A binder at this site has to cover greasy side chains set among charged ones, on two helices and the adjoining loops. Burying carbon is favorable, but burying a charge without a partner is costly. The target is the ABC-type transporter Mla MlaB component from Acidobacteriaceae, possibly a single domain of it, and the binder is a nanobody. All structures and changes in binding described here are computed, not measured.

Target sequence: MLKIERSSDGNVTTLHLIGRLQEEHIPELIREIEKSGSVIQISMAEVDLVDLAGIRFLARCRSEGIPLLNSSQYITEWIDKELL

Starting nanobody: QVQLQESGGGLVQTGGSLRLSCKASGRTSGIKAMAWSRQAPGKQREFVASILSLGDTTYYSGSVKGRFTVSRDNAKETVYLQMNDLKPEDSAVYYCAAKELFGGARSLERYDYWGRGTQVTVSS

In silico complex, binder last:
């Protein structure tokens, strides 16, 4: 199960991912990114698990200029290996 | 600096099909979305369809949904608009656009780069 919480400091919108990021959650995350309309970043601080599709999507987000914050070492290394 | 060039317009009978192409050139790596709009004589420009750089996410205006399909090639430098079941009210100059920021994929004012347009005429 994934929960997405949004916060903003007026300049930057942060999407807080909570729980498990799996393939079925990617469409909702894309819609949240597009809805933001401004500078966005993604917080991984409360992410427990990411499947392969999620890792590939996060790698794509990073390549598109969306910072990934508070990612665990394991997830960061996996994303680095899946960079296109 | 991004340059956009549309092609594929023409004259077609009602019920027919056309495929428009839009080739992007220049500094294309920062494009976050590309879109199609159209403008008929005496009318305001309207949103038709868009495609995001993230995934295969697409958006359509209600007037074209189910009849038009926007897609992108592997190089992501060319966007297509497949127009099926064309109607006389689809006649317009079709414009390609691109934007470098996320958000507002349906909002034409968010698009920074525009092509010169290609004419589509649907006869009765």
């Amino acid at each position: 199960m994934l929960k997405i919480e949004r916060s903003s400091d007026g300049n930057v919108t942060t999407l807080h991912l909570i729980g498990r990021l799996q393939e079925e959650h990617i469409p909702e995350l894309i819609r949240e990114i597009e809805k933001s309309g401004s500078v966005i970043q993604i917080s991984m601080a409360e992410v427990d698990l990411v499947d392969l599709a999620g890792i590939r999507f996060l790698a794509r987000c990073r390549s598109e200029g969306i910072p990934l914050l508070n990612s665990s070492q394991y997830i960061t290394e996996w994303i680095d290996k899946e960079l296109l | 600096q991004v340059q956009l060039q549309e092609s594929g317009g023409g004259l077609v009978q009602t019920g027919g099909s056309l495929r428009l192409s839009c080739k992007a050139s220049g500094r294309t790596s920062g494009i976050k979305a590309m879109a199609w709009s159209r403008q008929a004589p005496g009318k305001q420009r309207e949103f038709v369809a868009s495609i995001l750089s993230l995934g295969d996410t697409t958006y359509y205006s209600g007037s074209v949904k189910g009849r038009f399909t926007v897609s992108r090639d592997n190089a992501k430098e060319t966007v297509y608009l497949q127009m099926n079941d064309l109607k006389p009210e689809d006649s317009a100059v079709y414009y390609c656009a691109a934007k470098e920021l996320f958000g507002g994929a349906r909002s034409l004012e968010r698009y920074d780069y525009w092509g010169r347009g290609t004419q589509v005429t649907v006869s009765s």

Numbering runs sequentially along each chain, with no antibody scheme. At the outset, the nanobody's CDR1 and CDR2 bond to target Glu64, CDR2 and CDR3 cover hydrophobic patches, and the CDR3 backbone hydrogen-bonds to target Glu34. Every edit is made in the binder, starting from the working design, the best so far.

The first variant combines Y59F and G103Y. Binder Tyr59 in CDR2 rests against target Glu34, and Gly103 in CDR3 bonds to the same glutamate through its backbone. The predicted verdict is an impaired binder. No reliable pose emerges, so new contacts cannot be read. A ring may crowd the loop where glycine fits, though the lost tyrosine hydroxyl could also matter.

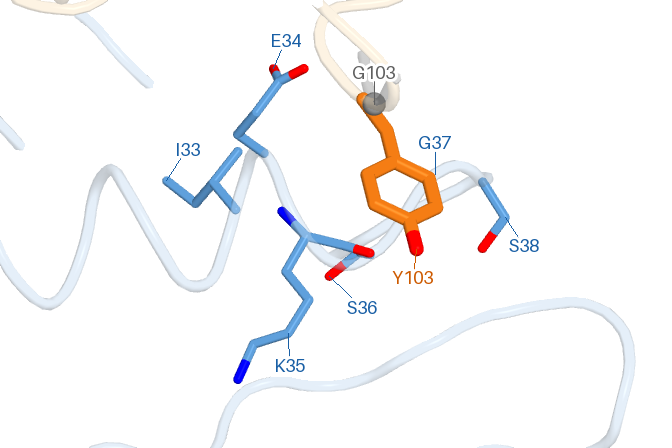
G103Y, laid onto the earlier pose near target Glu34 and Ser36, with the old side chain gray, the new one orange and target residues blue. Each close-up shows one of several predicted models, with close polar atoms joined by dashes; the text follows the consensus of the predictions, so the two can differ.

Next come S53N and F102Y. Binder Ser53 in CDR2 hydrogen-bonds to target Glu64 and, by its backbone, to Arg60, while binder Phe102 in CDR3 lies against target Ile33, Ile40 and Ile66. Predicted affinity declines from the working design. The placement is uncertain; one possibility is that asparagine is too large for the serine's position.

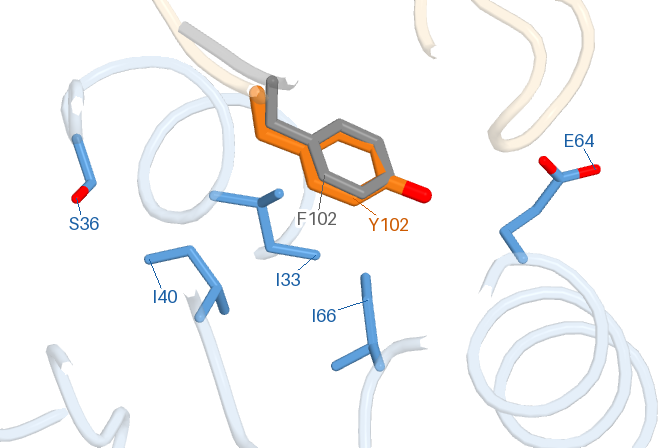
F102Y near target Ile33, Ile40, Glu64 and Ile66.

F102Y is then paired with K99T. Binder Phe102 again starts among the target isoleucines, and Lys99 in CDR3 only grazes target Glu34. With these edits, binding would probably be compromised. The model finds no convincing arrangement. Removing a positive charge near the glutamate might contribute, but the edits cannot be separated.

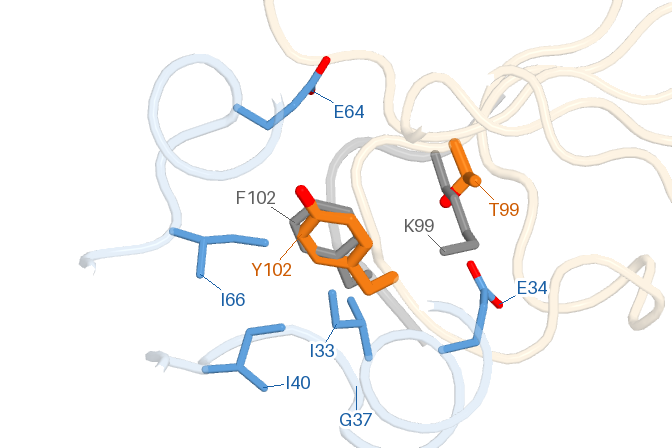
F102Y and K99T near target Ile33, Glu34 and Ile66.

Another variant joins F102Y, at the same isoleucine patch, to R110K, where the CDR3 arginine brushes target Gly37. The pair makes predicted binding about the same. Binder Tyr102 keeps target Ile33 and Ile66, leaves Ile40 and hydrogen-bonds to Glu64; binder Lys110 has no lasting partner. Binder Lys32 loses its salt bridge to target Glu64, and binder Ala105 its packing against target Glu34, so gains and losses may cancel. Tyrosine is evidently tolerable here, which casts suspicion on its earlier partner edits.

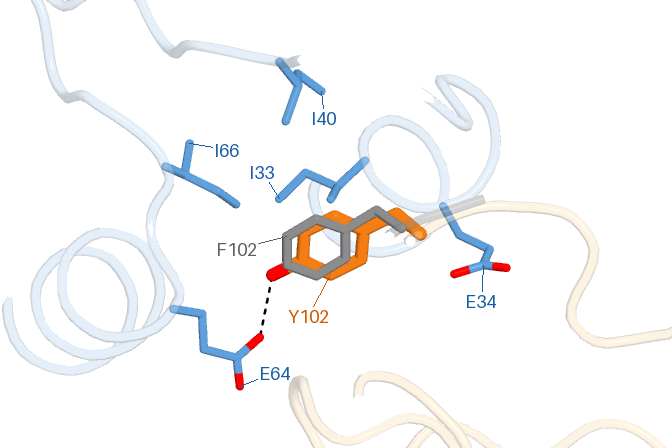
F102Y beside target Ile33, Glu64 and Ile66.

S53A and L54F alter neighbors in CDR2. Binder Ser53 bonds to target Arg60 and Glu64, and binder Leu54 sits against target Ile33, Cys61 and Glu64. The computed verdict is a roughly equivalent binder. The pose shifts, and neither new residue holds a contact. Binder Phe102 trades target Ile33 and Ile40 for Ile30, while binder Tyr59 reaches target Lys35 and binder Leu101 reaches target Glu64. The new packing may offset what is lost. The starting sequence remains the working design.

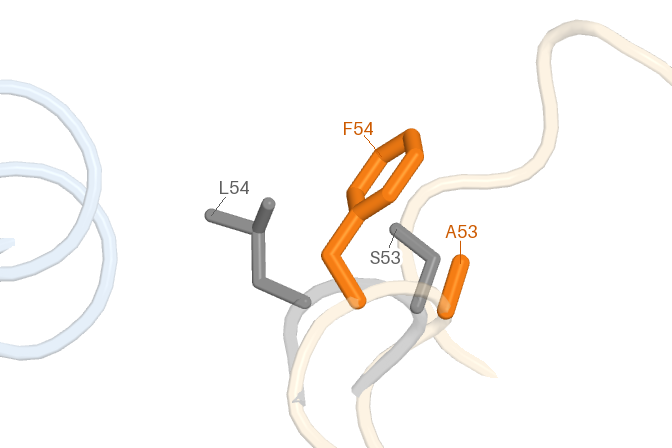
L54F and S53A, with the old binder laid onto the new pose and no target residue close enough to draw.

S53F and G103N replace two small binder residues: the serine bonded to target Arg60 and Glu64, and the glycine bonded to target Glu34. Expected affinity falls below that of the working design. No pose is dependable. Both edits add bulk at close polar contacts, so crowding at either is plausible.

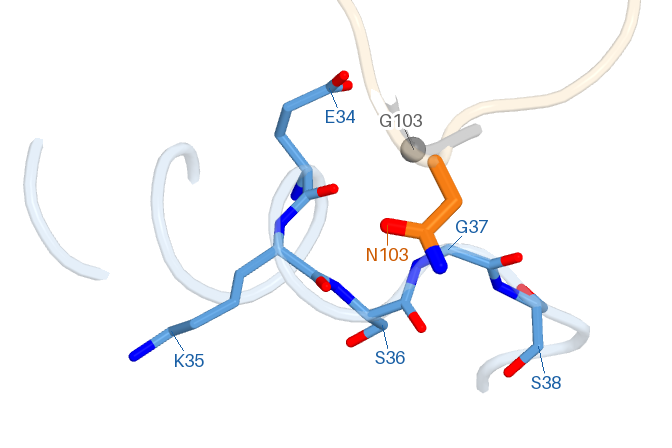
G103N, laid onto the earlier pose near target Glu34, Lys35 and Ser36.

I31Q comes with G103H. Binder Ile31 in CDR1 makes only glancing contact with target Glu64, and binder Gly103 supplies its backbone bond to target Glu34. Binding would probably suffer. The complex is again poorly defined. Aromatic, amide and imidazole side chains at binder position 103 have all accompanied predicted losses, suggesting a need for glycine's small size or backbone freedom.

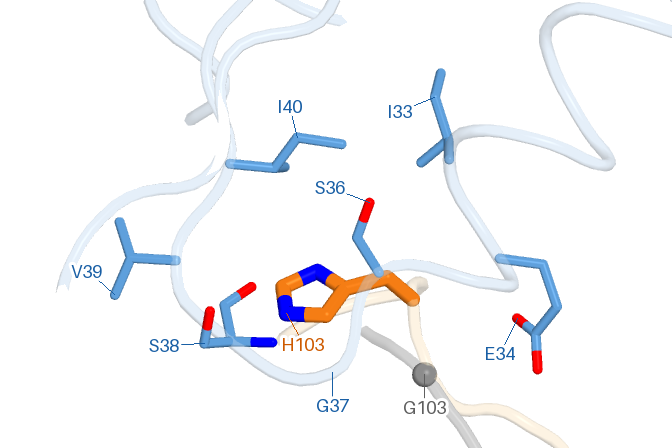
G103H near target Ile33, Glu34 and Ser36.

K32R and G55I follow. Binder Lys32 in CDR1 forms a salt bridge with target Glu64 and a hydrogen bond to its backbone, while binder Gly55 in CDR2 has no regular partner. The edits make predicted binding stronger, and this becomes the working design. In a shifted pose, binder Ile55 covers target Pro27, Ile30 and Arg31. Binder Arg32 keeps the salt bridge but loses the backbone bond and approaches the like charge of target Arg60. Binder Phe102 gains target Phe57, although it and binder Leu54 both leave target Ile33. The newly covered hydrophobic surface is a likely benefit, but neither edit is tested alone.

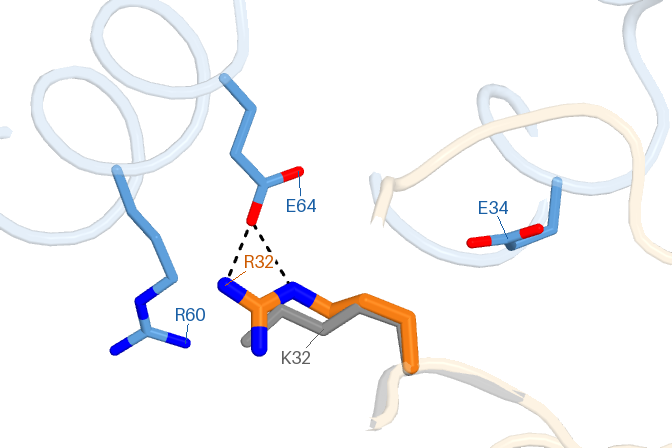
K32R near target Glu34, Arg60 and Glu64, with the old binder laid onto the new pose.

R32Q and L101I both concern target Glu64, which pairs with binder Arg32 and touches binder Leu101 in CDR3. The prediction is an impaired binder, with no trustworthy pose. Neutral glutamine cannot preserve the salt bridge, and isoleucine's branching near the backbone may also hinder the loop.

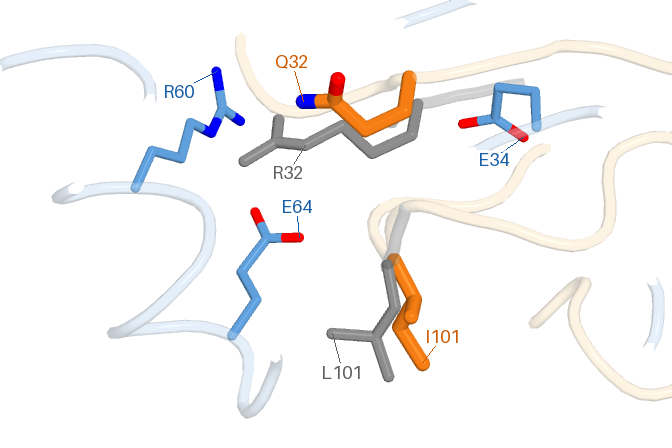
R32Q and L101I near target Glu34, Arg60 and Glu64.

Y59F returns, now with K99I. In the working design, binder Tyr59 leans on target Lys35, and binder Lys99 forms a salt bridge with target Glu34. Computed affinity drops, and the binder has no settled placement. Isoleucine would deprive the glutamate of a charged partner, though a cost from Y59F is also possible.

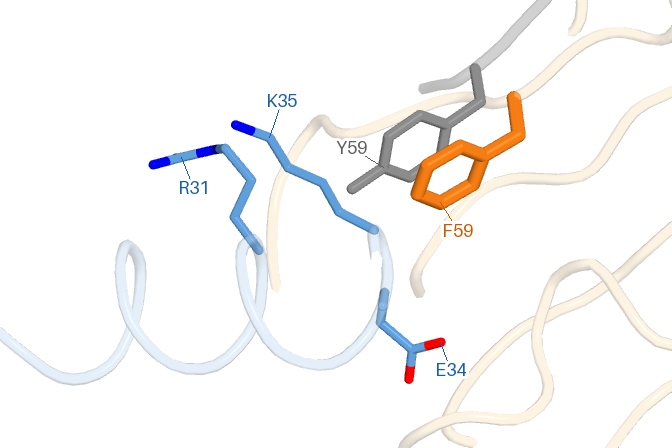
Y59F near target Arg31, Glu34 and Lys35.

G103R and A105N change the CDR3 stretch around target Glu34. Both original binder residues bond to it through their backbones, and Ala105 also nestles against it. Binding would probably be severely compromised. No credible pose remains. Arginine might seem suited to a glutamate, but this stretch recognizes it by backbone, and larger side chains may prevent that close approach.

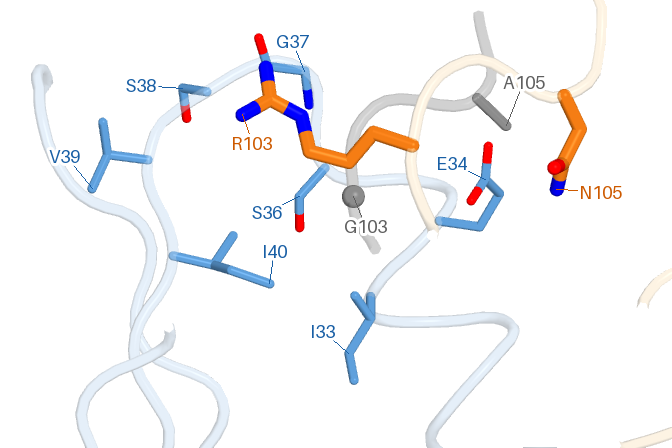
G103R and A105N near target Ile33, Glu34 and Ser36.

I55Y is tried with R110S. Binder Ile55 covers target Pro27, Ile30 and Arg31, and binder Arg110 now lies against target Ser38. The pair makes predicted binding much weaker, and the pose is unresolved. Tyrosine may fit the patch poorly, or the loop may miss its long, positive side chain.

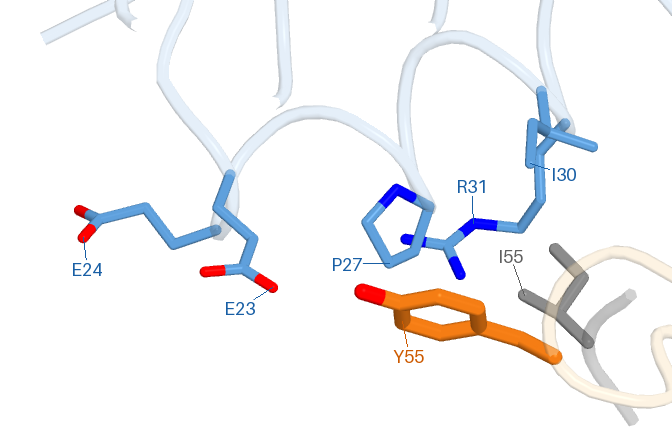
I55Y, laid onto the earlier pose near target Pro27, Ile30 and Arg31.

L101G and F102L shrink adjacent CDR3 residues. Binder Leu101 touches target Glu64; binder Phe102 meets target Phe57, Arg60 and Glu64 and bonds to that glutamate by its backbone. The modelled verdict is an improved binder, and both edits enter the working design. Gly101 only skims target Glu34 and Glu64, while binder Leu102 contacts target Ile33 and Phe57 and keeps the backbone bond. A more flexible loop with a smaller side chain may settle better into the hydrophobic patch.

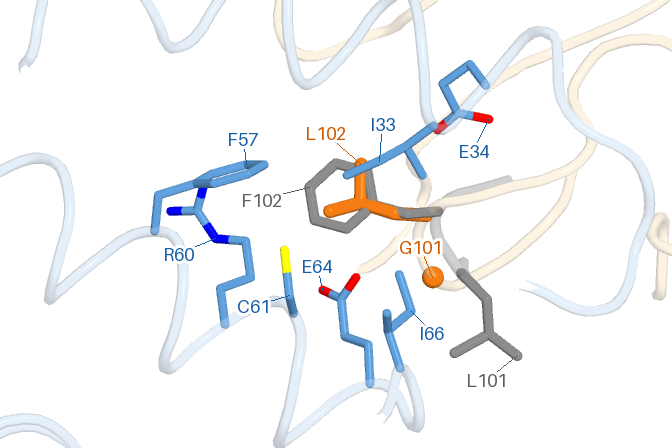
F102L and L101G near target Ile33, Phe57, Glu64 and Ile66.

L54Q and R110Q introduce glutamines where binder Leu54 contacts target Ile30 and binder Arg110 contacts target Ser38. Predicted affinity declines sharply. Neither glutamine keeps a partner, and binder Gly104 loses its backbone-to-backbone bond with target Glu34. Binder Arg32 and Leu102 gain contact with target Arg60 and Cys61, respectively, but this apparently cannot make up for the losses.

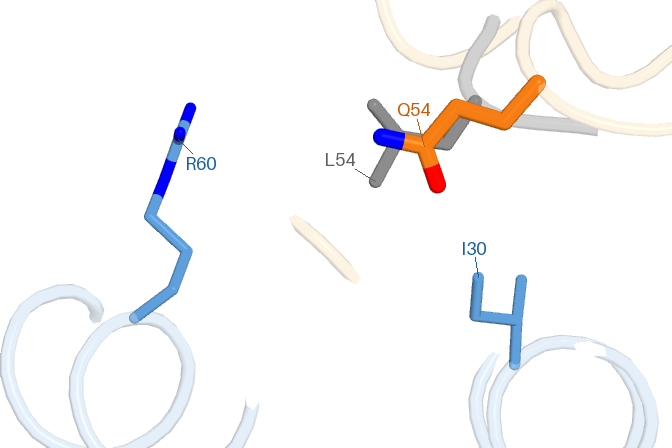
L54Q near target Ile30 and Arg60.

I55L and S107T are conservative edits. Binder Ile55 now rests on target Pro27 and Ile30, and binder Ser107 in CDR3 grazes target Gly37. With both made, binding would probably be greatly weakened. The new residues keep the same partners, and binder Leu102 gains target Cys61, but binder Leu54 leaves target Ile30 and the backbone-to-backbone bond from binder Gly104 to target Glu34 disappears. Leucine's different branching may disturb the fit, though the contacts hardly explain so large a drop.

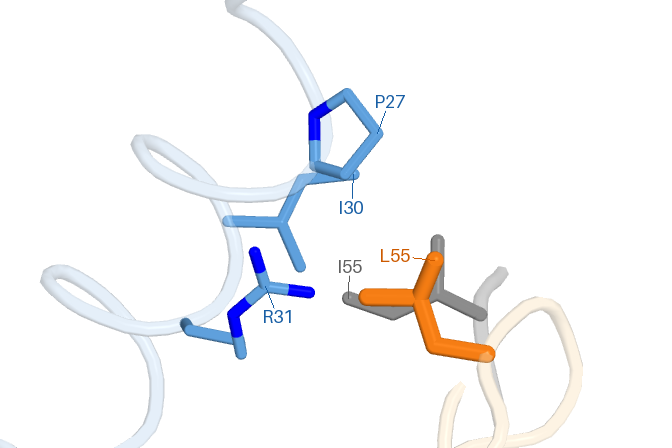
I55L beside target Pro27, Ile30 and Arg31.

S107T is also paired with R106Q in CDR3. Binder Ser107 lightly touches target Gly37, and binder Arg106 hydrogen-bonds to the backbone of target Lys35. The edits make predicted binding stronger and are kept. Binder Gln106 has no persistent contact and Thr107 still only brushes the target glycine, so the contacts do not explain the gain. Threonine's acceptance here points toward I55L as the likelier liability in the preceding variant.

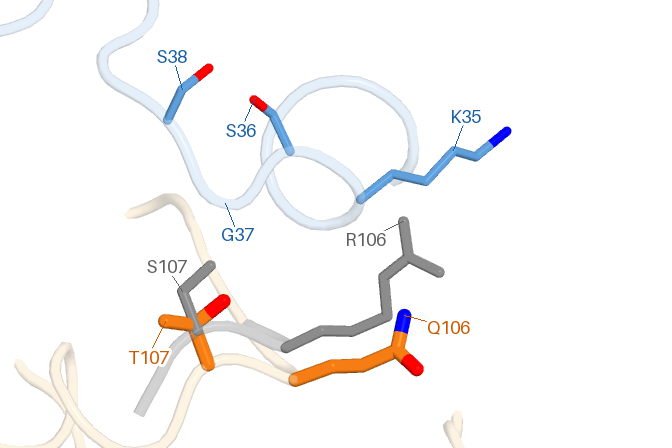
R106Q and S107T near target Lys35, Ser36 and Gly37.

This last variant is the best overall, carrying K32R, G55I, L101G, F102L, R106Q and S107T. It is predicted to bind far better than the starting nanobody, with moderate confidence in the modelled interface.

Final nanobody: QVQLQESGGGLVQTGGSLRLSCKASGRTSGIRAMAWSRQAPGKQREFVASILSLIDTTYYSGSVKGRFTVSRDNAKETVYLQMNDLKPEDSAVYYCAAKEGLGGAQTLERYDYWGRGTQVTVSS

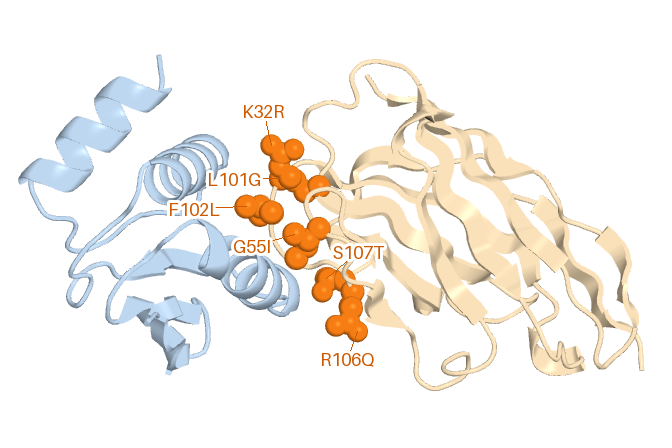
The whole final complex, with the target pale blue, the binder pale orange and side chains that differ from the start shown as orange spheres.

The predictions favor a binder that satisfies both target glutamates and covers the hydrophobic surface beside them. Target Glu34 takes a salt bridge from binder Lys99 and backbone bonds from the small residues Gly103, Gly104 and Ala105. Target Glu64 takes a positive side chain at binder position 32 and a backbone bond from position 102. For packing, the favored binder residues are Leu54 and Ile55 against target Ile30, with Ile55 also reaching target Pro27, and Leu102, preceded by glycine, against target Ile33, Phe57 and Ile66.

Because edits come in pairs, the cautions are inferences. In the binder, the predictions argue against any side chain at 103, enlarging 53 or 105, replacing Ile55 even with leucine, putting glutamine at 54, dropping the Tyr59 hydroxyl, and removing the positive charge at 32, 99 or 110.